# Mutations in a minibinder against a halobacterial winged-helix protein

The binder covered a surface of helices, strands and loops on the Ribonuclease R winged-helix domain-containing protein from Halobacteria, where a tryptophan and several aliphatic side chains lay among charged residues.

Target sequence: MTGNDDSILEYLAERDVALSPRGLDINLEREGIGISYRTINRRLKQLHEKGLVEKGDGDKGWYIISDKGHKYLEGDLDASELEDDGDNDGQ

The starting minibinder, 68 residues long: SEEEPPSEATLYAYELMFLDDSIEELREIIAELRRIIAETESPRIRRALTNALNVAIAMLERKIREAQ

In silico complex, binder last:
Amino acid sequence: MTGNDDSILEYLAERDVALSPRGLDINLEREGIGISYRTINRRLKQLHEKGLVEKGDGDKGWYIISDKGHKYLEGDLDASELEDDGDNDGQ
Amino acid sequence: SEEEPPSEATLYAYELMFLDDSIEELREIIAELRRIIAETESPRIRRALTNALNVAIAMLERKIREAQ
């Protein structure tokens, strides 16, 4: 987890929105939060892998904070207790 | 919870996301949102996507009117 992750999750949670990476880039820039589009894409993929956001179908993806993401922001989850691959038993 | 109108901040976030989309792009986005909403079982997620859909529809209608 990074400080950019907290900014992304807080934005999604406070507005109860489903945003594309482009939509999030535009909105965070408006708020004066300078996270590059490339970084937003990379962090959203990581947040999705950790189960903190959910992603809709399609190539463009629509990201919305998950229930686990809400618990994280409320202090109910320790970042060190997050599993990257909850349902991915990589061999 | 009950169906509340979305906040001003919520509407603004969606309006910014759709601001530069063309009429054709908005039609595609609306069709995509309708599909995803139909498949979504979570009430919270469905509500967020429905709010996005309503803003996209309003934006489409505005752009069509401005093109006349």

Every effect on binding described here came from computation on modelled structures, not from experiment. Each mutant was made from, and compared with, the best binder so far, called the reference.

## p.Glu32Phe, p.Arg44Lys and p.Ile45Lys

When it came to p.Glu32Phe, p.Arg44Lys and p.Ile45Lys, predicted binding stayed about level, and the start remained the reference. Binder Phe32, in helix 2, settled against target Trp62. In helix 3, Lys45 added a salt bridge to target Glu54, while Lys44 kept the bridge to target Asp67 but lost arginine's links to Asp16 and Ile65. Gains and losses may have cancelled.

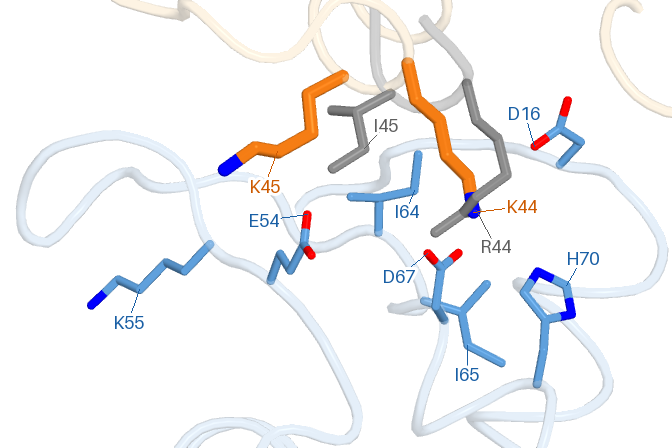
Mutations p.Arg44Lys and p.Ile45Lys near target Asp16, Glu54 and Asp67, with old side chains gray, new ones orange and target residues blue. Here and below, any dashes link polar atoms that lie close in one sampled model; the text counts only contacts that most of the models share.

## p.Asp20Leu

The p.Asp20Leu mutant was predicted to associate far less readily than the reference and was dropped. Binder Asp20, in a loop, had only grazed target Arg22. Its negative charge may have mattered, but the mutant could not be placed reliably enough to tell.

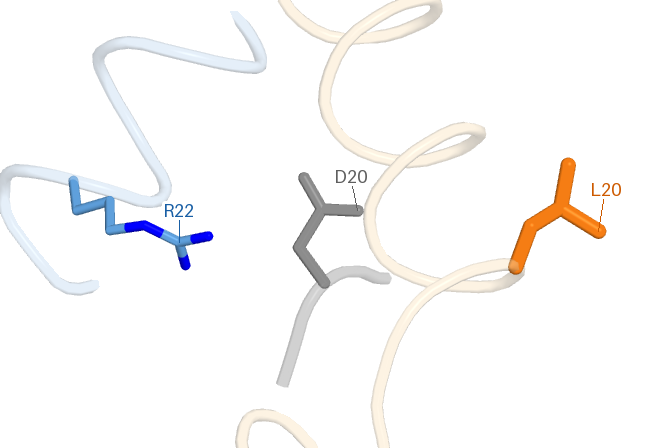
The p.Asp20Leu mutant laid onto the reference pose, beside target Arg22.

## p.Ala48Trp

With p.Ala48Trp in place, modelled binding was weaker, so alanine stayed. Binder Ala48, in helix 3, had lightly touched target Asp16, Val17, Ala18 and Ile64. A bulky indole might have crowded this spot, although the mutant's pose was uncertain.

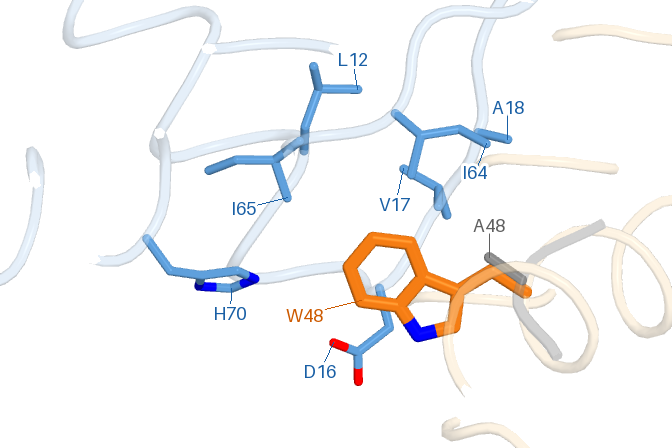
Mutation p.Ala48Trp amid target Asp16, Val17, Ala18 and Ile64.

## p.Ala13Ile

For p.Ala13Ile, the computed verdict was an equivalent binder, and the reference stood. In helix 1, Ile13 kept the backbone hydrogen bond to target Asn27 and added packing against Tyr11, Arg15, Leu19 and Asn27. Binder Thr10, however, lost its hydrogen bond to target Arg15, perhaps offsetting the gain.

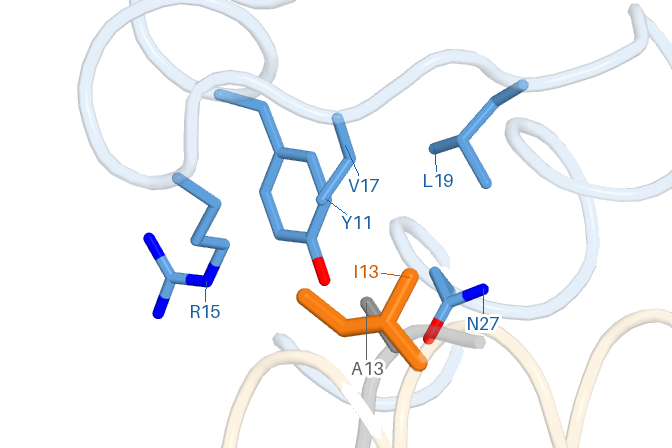
Mutation p.Ala13Ile with target Tyr11, Arg15, Leu19 and Asn27.

## p.Asp21Pro

Once p.Asp21Pro was made, the binder was expected to grip far more loosely, and the mutation was discarded. Binder Asp21 had only brushed target Arg22. Proline removed a charge and restricted the loop's backbone, but without a dependable pose neither could be blamed.

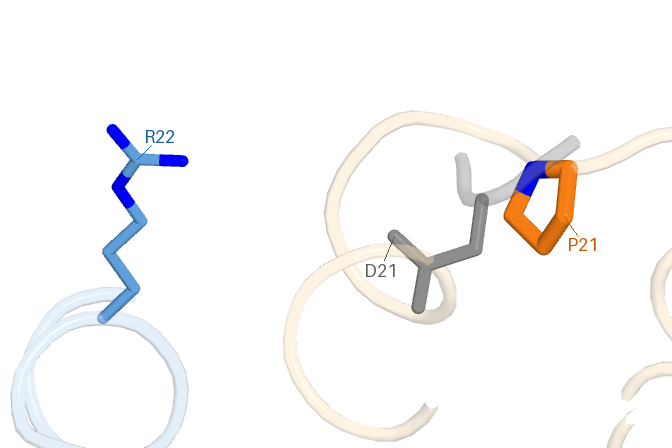
Mutation p.Asp21Pro beside target Arg22.

## p.Ala13Ile, p.Phe18Leu and p.Ala48Leu

Owing to p.Ala13Ile, p.Phe18Leu and p.Ala48Leu together, the predicted interaction was severely undermined, and none was kept. Binder Phe18, in helix 1, had rested on target Trp62. Losing that aromatic pairing or enlarging binder position 48 could have hurt, but the effects were not separated and the pose was unresolved.

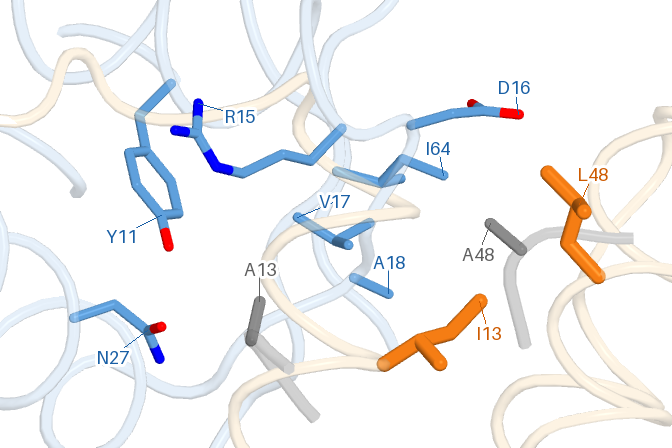
Mutations p.Ala13Ile and p.Ala48Leu laid onto the reference pose, near target Arg15, Val17 and Ile64.

## p.Ala13Asn

As for p.Ala13Asn, predicted binding got worse, leaving the reference unchanged. Binder Ala13 had bonded to target Asn27 through its backbone, which asparagine could in principle also do. No trustworthy pose emerged to explain the decline.

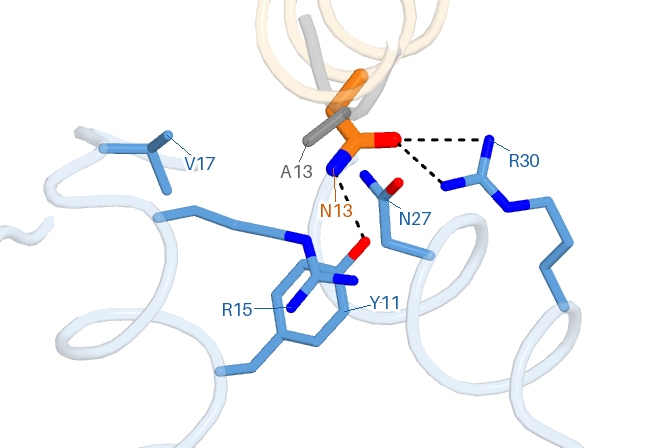
Mutation p.Ala13Asn near target Tyr11, Asn27 and Arg30.

## p.Glu32Asp

The p.Glu32Asp mutant was predicted to associate about as readily as the reference, which was retained. Binder Glu32 had skimmed target Asp57, Gly58 and Trp62, and the shorter aspartate made no lasting contact. There was apparently little to lose in this background.

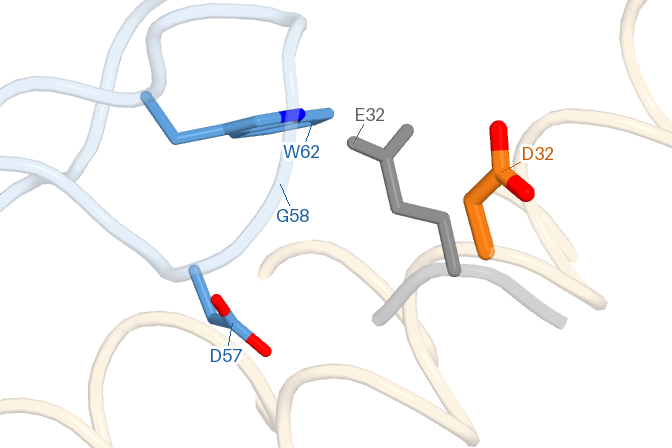
Mutation p.Glu32Asp with target Asp57, Gly58 and Trp62.

## p.Thr10Asp

With p.Thr10Asp in helix 1, computed binding was stronger, and this mutant became the reference. Threonine had hydrogen-bonded to the backbone of target Arg15 and touched Val17, whereas aspartate lay against both. Attraction to the arginine was plausible, but the contacts gave no clear explanation.

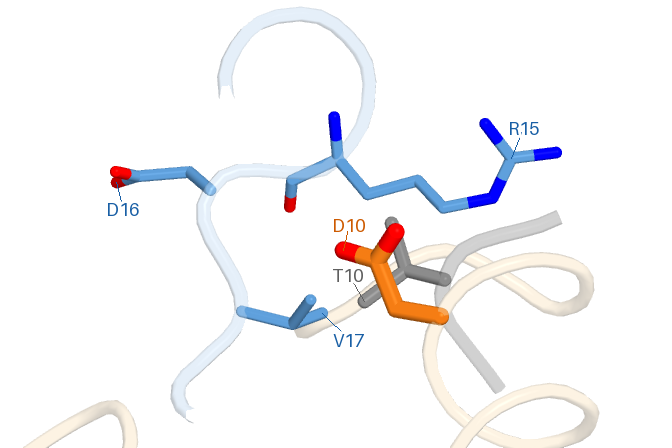
Mutation p.Thr10Asp alongside target Arg15, Asp16 and Val17.

## p.Ile45Leu

The prediction for p.Ile45Leu was an improved binder, and the mutation was carried forward. Binder Leu45 stayed against target Ile64 but no longer leaned on Glu54, which gained a hydrogen bond from binder Ser42. Moving the side chain's branch point may have freed that carboxylate for a polar partner.

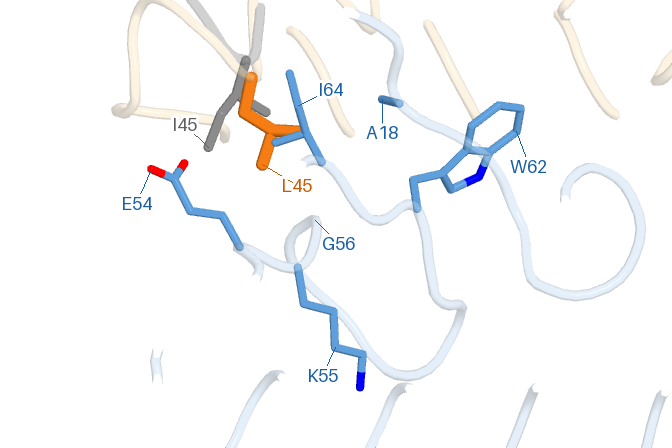
Mutation p.Ile45Leu near target Glu54, Trp62 and Ile64.

## p.Ala13Gln, p.Tyr14Phe and p.Leu33Met

Once p.Ala13Gln, p.Tyr14Phe and p.Leu33Met were made, the modelled grip was far looser, and all were set aside. Binder Gln13 bonded to target Tyr11 and Arg30 instead of Asn27, while binder Phe14 lost tyrosine's bond to target Ala18. In helix 2, Met33 still met target Trp62. New hydrogen bonds from binder Ala48 and Asn51 evidently did not compensate.

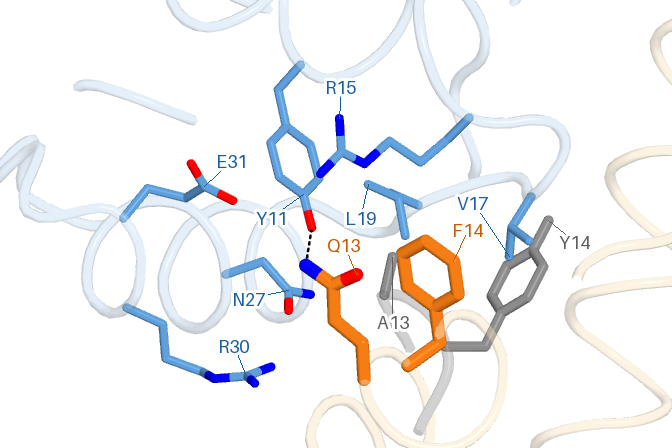
Mutations p.Tyr14Phe and p.Ala13Gln with target Tyr11, Val17, Leu19 and Arg30.

## p.Tyr14Phe

On its own, p.Tyr14Phe greatly undermined the predicted interaction, so tyrosine stayed. Without its hydroxyl, this helix 1 residue lost the hydrogen bond to the backbone of target Ala18 and its contact with Leu19, keeping only Val17. The hydroxyl probably both anchored and positioned the ring.

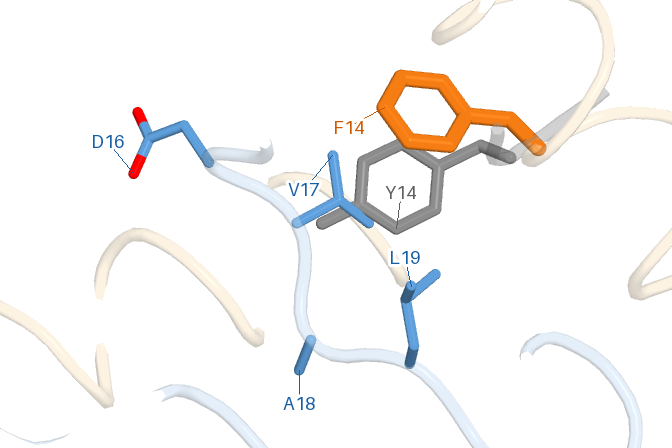
Mutation p.Tyr14Phe beside target Val17, Ala18 and Leu19.

## p.Arg44Gln

When it came to p.Arg44Gln, predicted binding got better, giving a new reference. Binder Arg44 had formed salt bridges with target Asp16 and Asp67 and a hydrogen bond to the Ile65 backbone; glutamine simply rested on target Ile64. Exposed salt bridges often contribute little because water competes for the charges, but the contacts did not explain the gain.

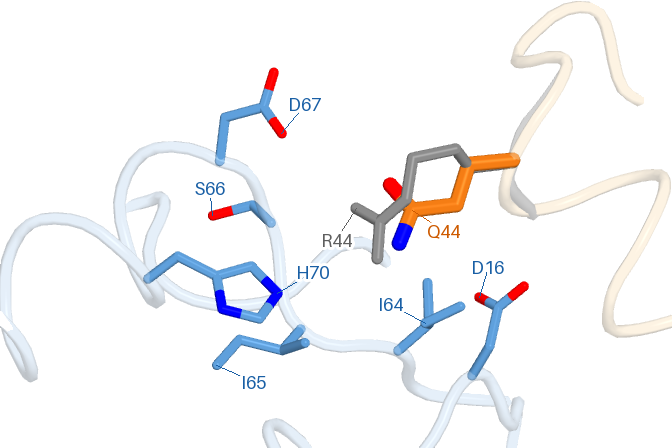
Mutation p.Arg44Gln with target Asp16, Ile64, Ile65 and Asp67.

## p.Met17Glu

The p.Met17Glu mutant was expected to associate less readily and was not adopted. In helix 1, Met17 had lain against target Leu19, Gly23 and Trp62. Glutamate gained hydrogen bonds to target Ser20 but left Leu19, and binder Ile29 came off target Trp62. Partly burying a charge without a countercharge may have cost more than those bonds returned.

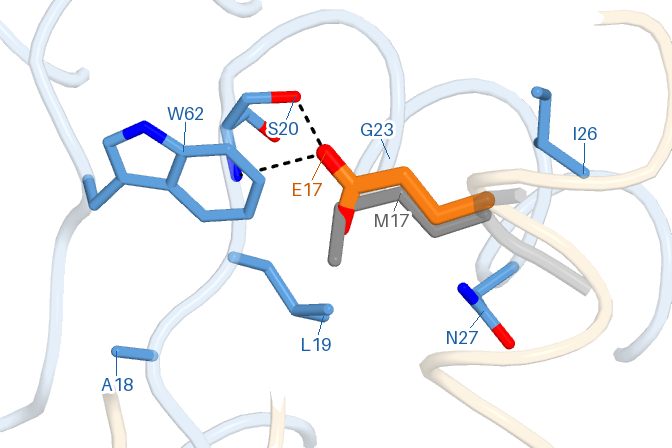
Mutation p.Met17Glu amid target Leu19, Ser20, Gly23 and Trp62.

## p.Ala48Thr

With p.Ala48Thr in place, modelled binding was far weaker, and the reference held. Binder Thr48 added a hydrogen bond to target Asp16 and contact with Ile64. Elsewhere, binder Asp10 sat near the like charge of target Asp16, and binder Ile29 and Ser42 lost their target partners. The branched side chain may have nudged the whole binder.

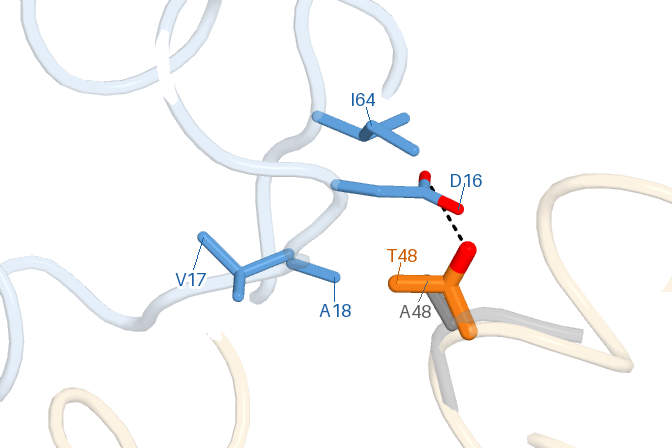
Mutation p.Ala48Thr near target Asp16, Val17, Ala18 and Ile64.

## p.Asp10Thr, p.Met17Glu and p.Ile29Ser

For p.Asp10Thr, p.Met17Glu and p.Ile29Ser, the computed verdict was an improved binder, which became the reference. Restored binder Thr10 regained its bond to the backbone of target Arg15. Binder Glu17 again bonded to target Ser20, but now kept Leu19 and formed a salt bridge with Lys60. That lysine also engaged binder Asp21 and, in helix 2, Ser29, whose predecessor had touched target Trp62. The smaller serine may have let the lysine reach the glutamate, which had hurt alone, though no single mutation could be credited.

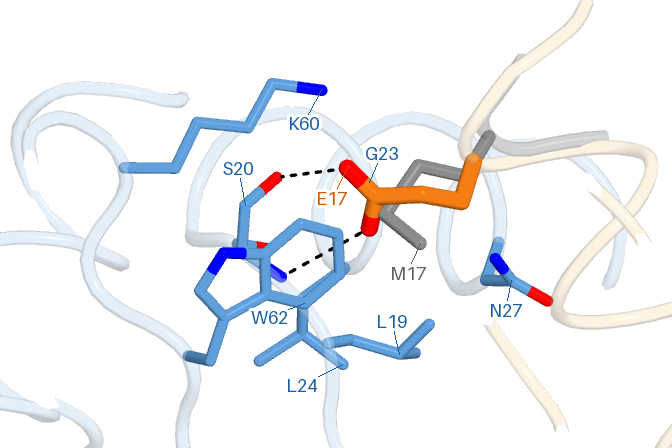
Mutation p.Met17Glu with target Leu19, Ser20, Lys60 and Trp62.

## p.Glu17Asp

Once p.Glu17Asp was made, the predicted grip loosened greatly, so glutamate stayed. Aspartate paired with target Arg22 but gave up Leu19, Ser20, Lys60 and Trp62, and binder Asp21 also lost target Lys60. Since the charge was unchanged, reach was the likely problem.

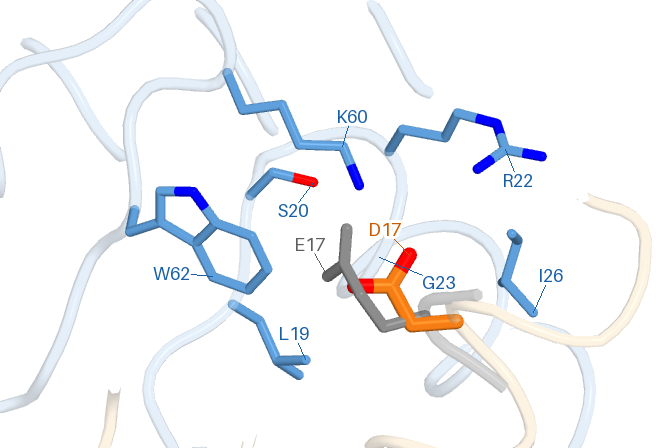
Mutation p.Glu17Asp near target Ser20, Arg22 and Lys60.

## p.Ala9Glu, p.Leu16His and p.Ala48Trp

Together, p.Ala9Glu, p.Leu16His and p.Ala48Trp sharply undermined the modelled interaction and were discarded. In helix 1, Glu9 scarcely reached the target, while His16 gained a hydrogen bond to target Arg30 but lost leucine's contact with Asn27. Binder Trp48 pressed on target Asp16, Val17 and Ile64, and binder Ser42 lost target Glu54. Tryptophan had hurt alone earlier, making it a suspect here.

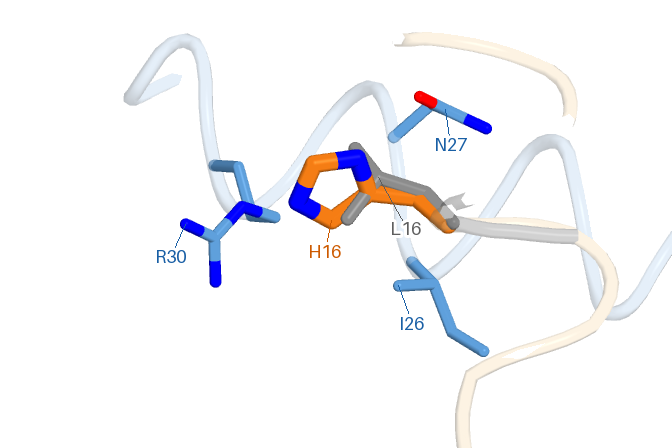
Mutation p.Leu16His beside target Ile26, Asn27 and Arg30.

## p.Glu17Tyr

As for p.Glu17Tyr, predicted binding got far worse, and the reference stood. Tyrosine lay against target Arg22, Gly23 and Trp62 without glutamate's bonds to Ser20 and Lys60. Binder Phe18 and Asp21 also lost target Trp62 and Lys60, respectively. A large neutral ring seemingly could not replace the charged network.

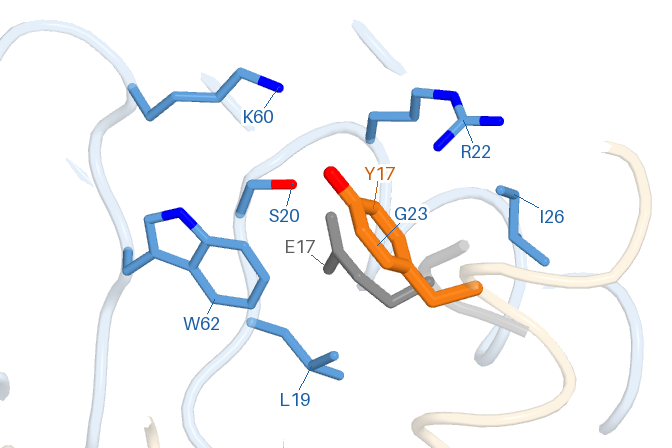
Mutation p.Glu17Tyr with target Ser20, Arg22, Lys60 and Trp62.

## The best design and what the predictions favored

The best design carried p.Met17Glu, p.Ile29Ser, p.Arg44Gln and p.Ile45Leu. It was predicted to bind far better than the start, through a confidently modelled interface.

Final sequence: SEEEPPSEATLYAYELEFLDDSIEELRESIAELRRIIAETESPQLRRALTNALNVAIAMLERKIREAQ

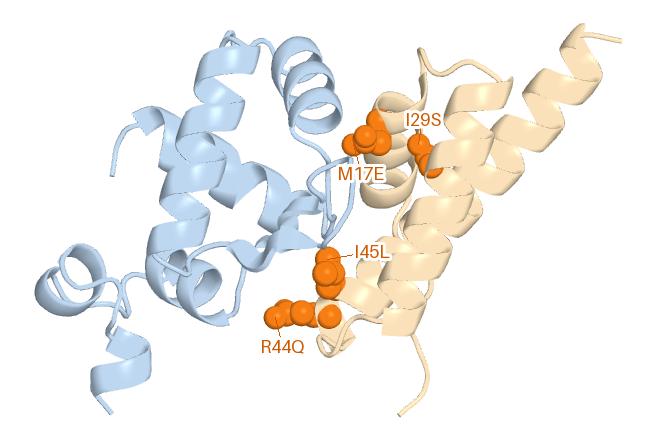
The final complex, with the target pale blue, the binder pale orange and side chains differing from the start as orange spheres.

Binder helix 1 carried much of the interface. The predictions favored tyrosine at position 14, bonded to the backbone of target Ala18, and glutamate at 17, long enough to reach target Ser20 and Lys60. That glutamate was preferred to methionine only alongside binder Ser29 and Thr10. Nonpolar contacts surrounded these bonds: binder Leu16 met target Ile26, and binder Phe18, Leu33 and Leu49 gathered around target Trp62. Against target Ile64, the models preferred glutamine at binder position 44 and leucine at 45.

The predictions argued against removing the binder's Tyr14 hydroxyl, replacing its Glu17 with aspartate or tyrosine, or swapping its loop residues Asp20 and Asp21 for leucine and proline. They also favored keeping the binder small at positions 13 and 48: no larger residue tried at 13 brought a gain, and every mutant that enlarged Ala48 fared worse.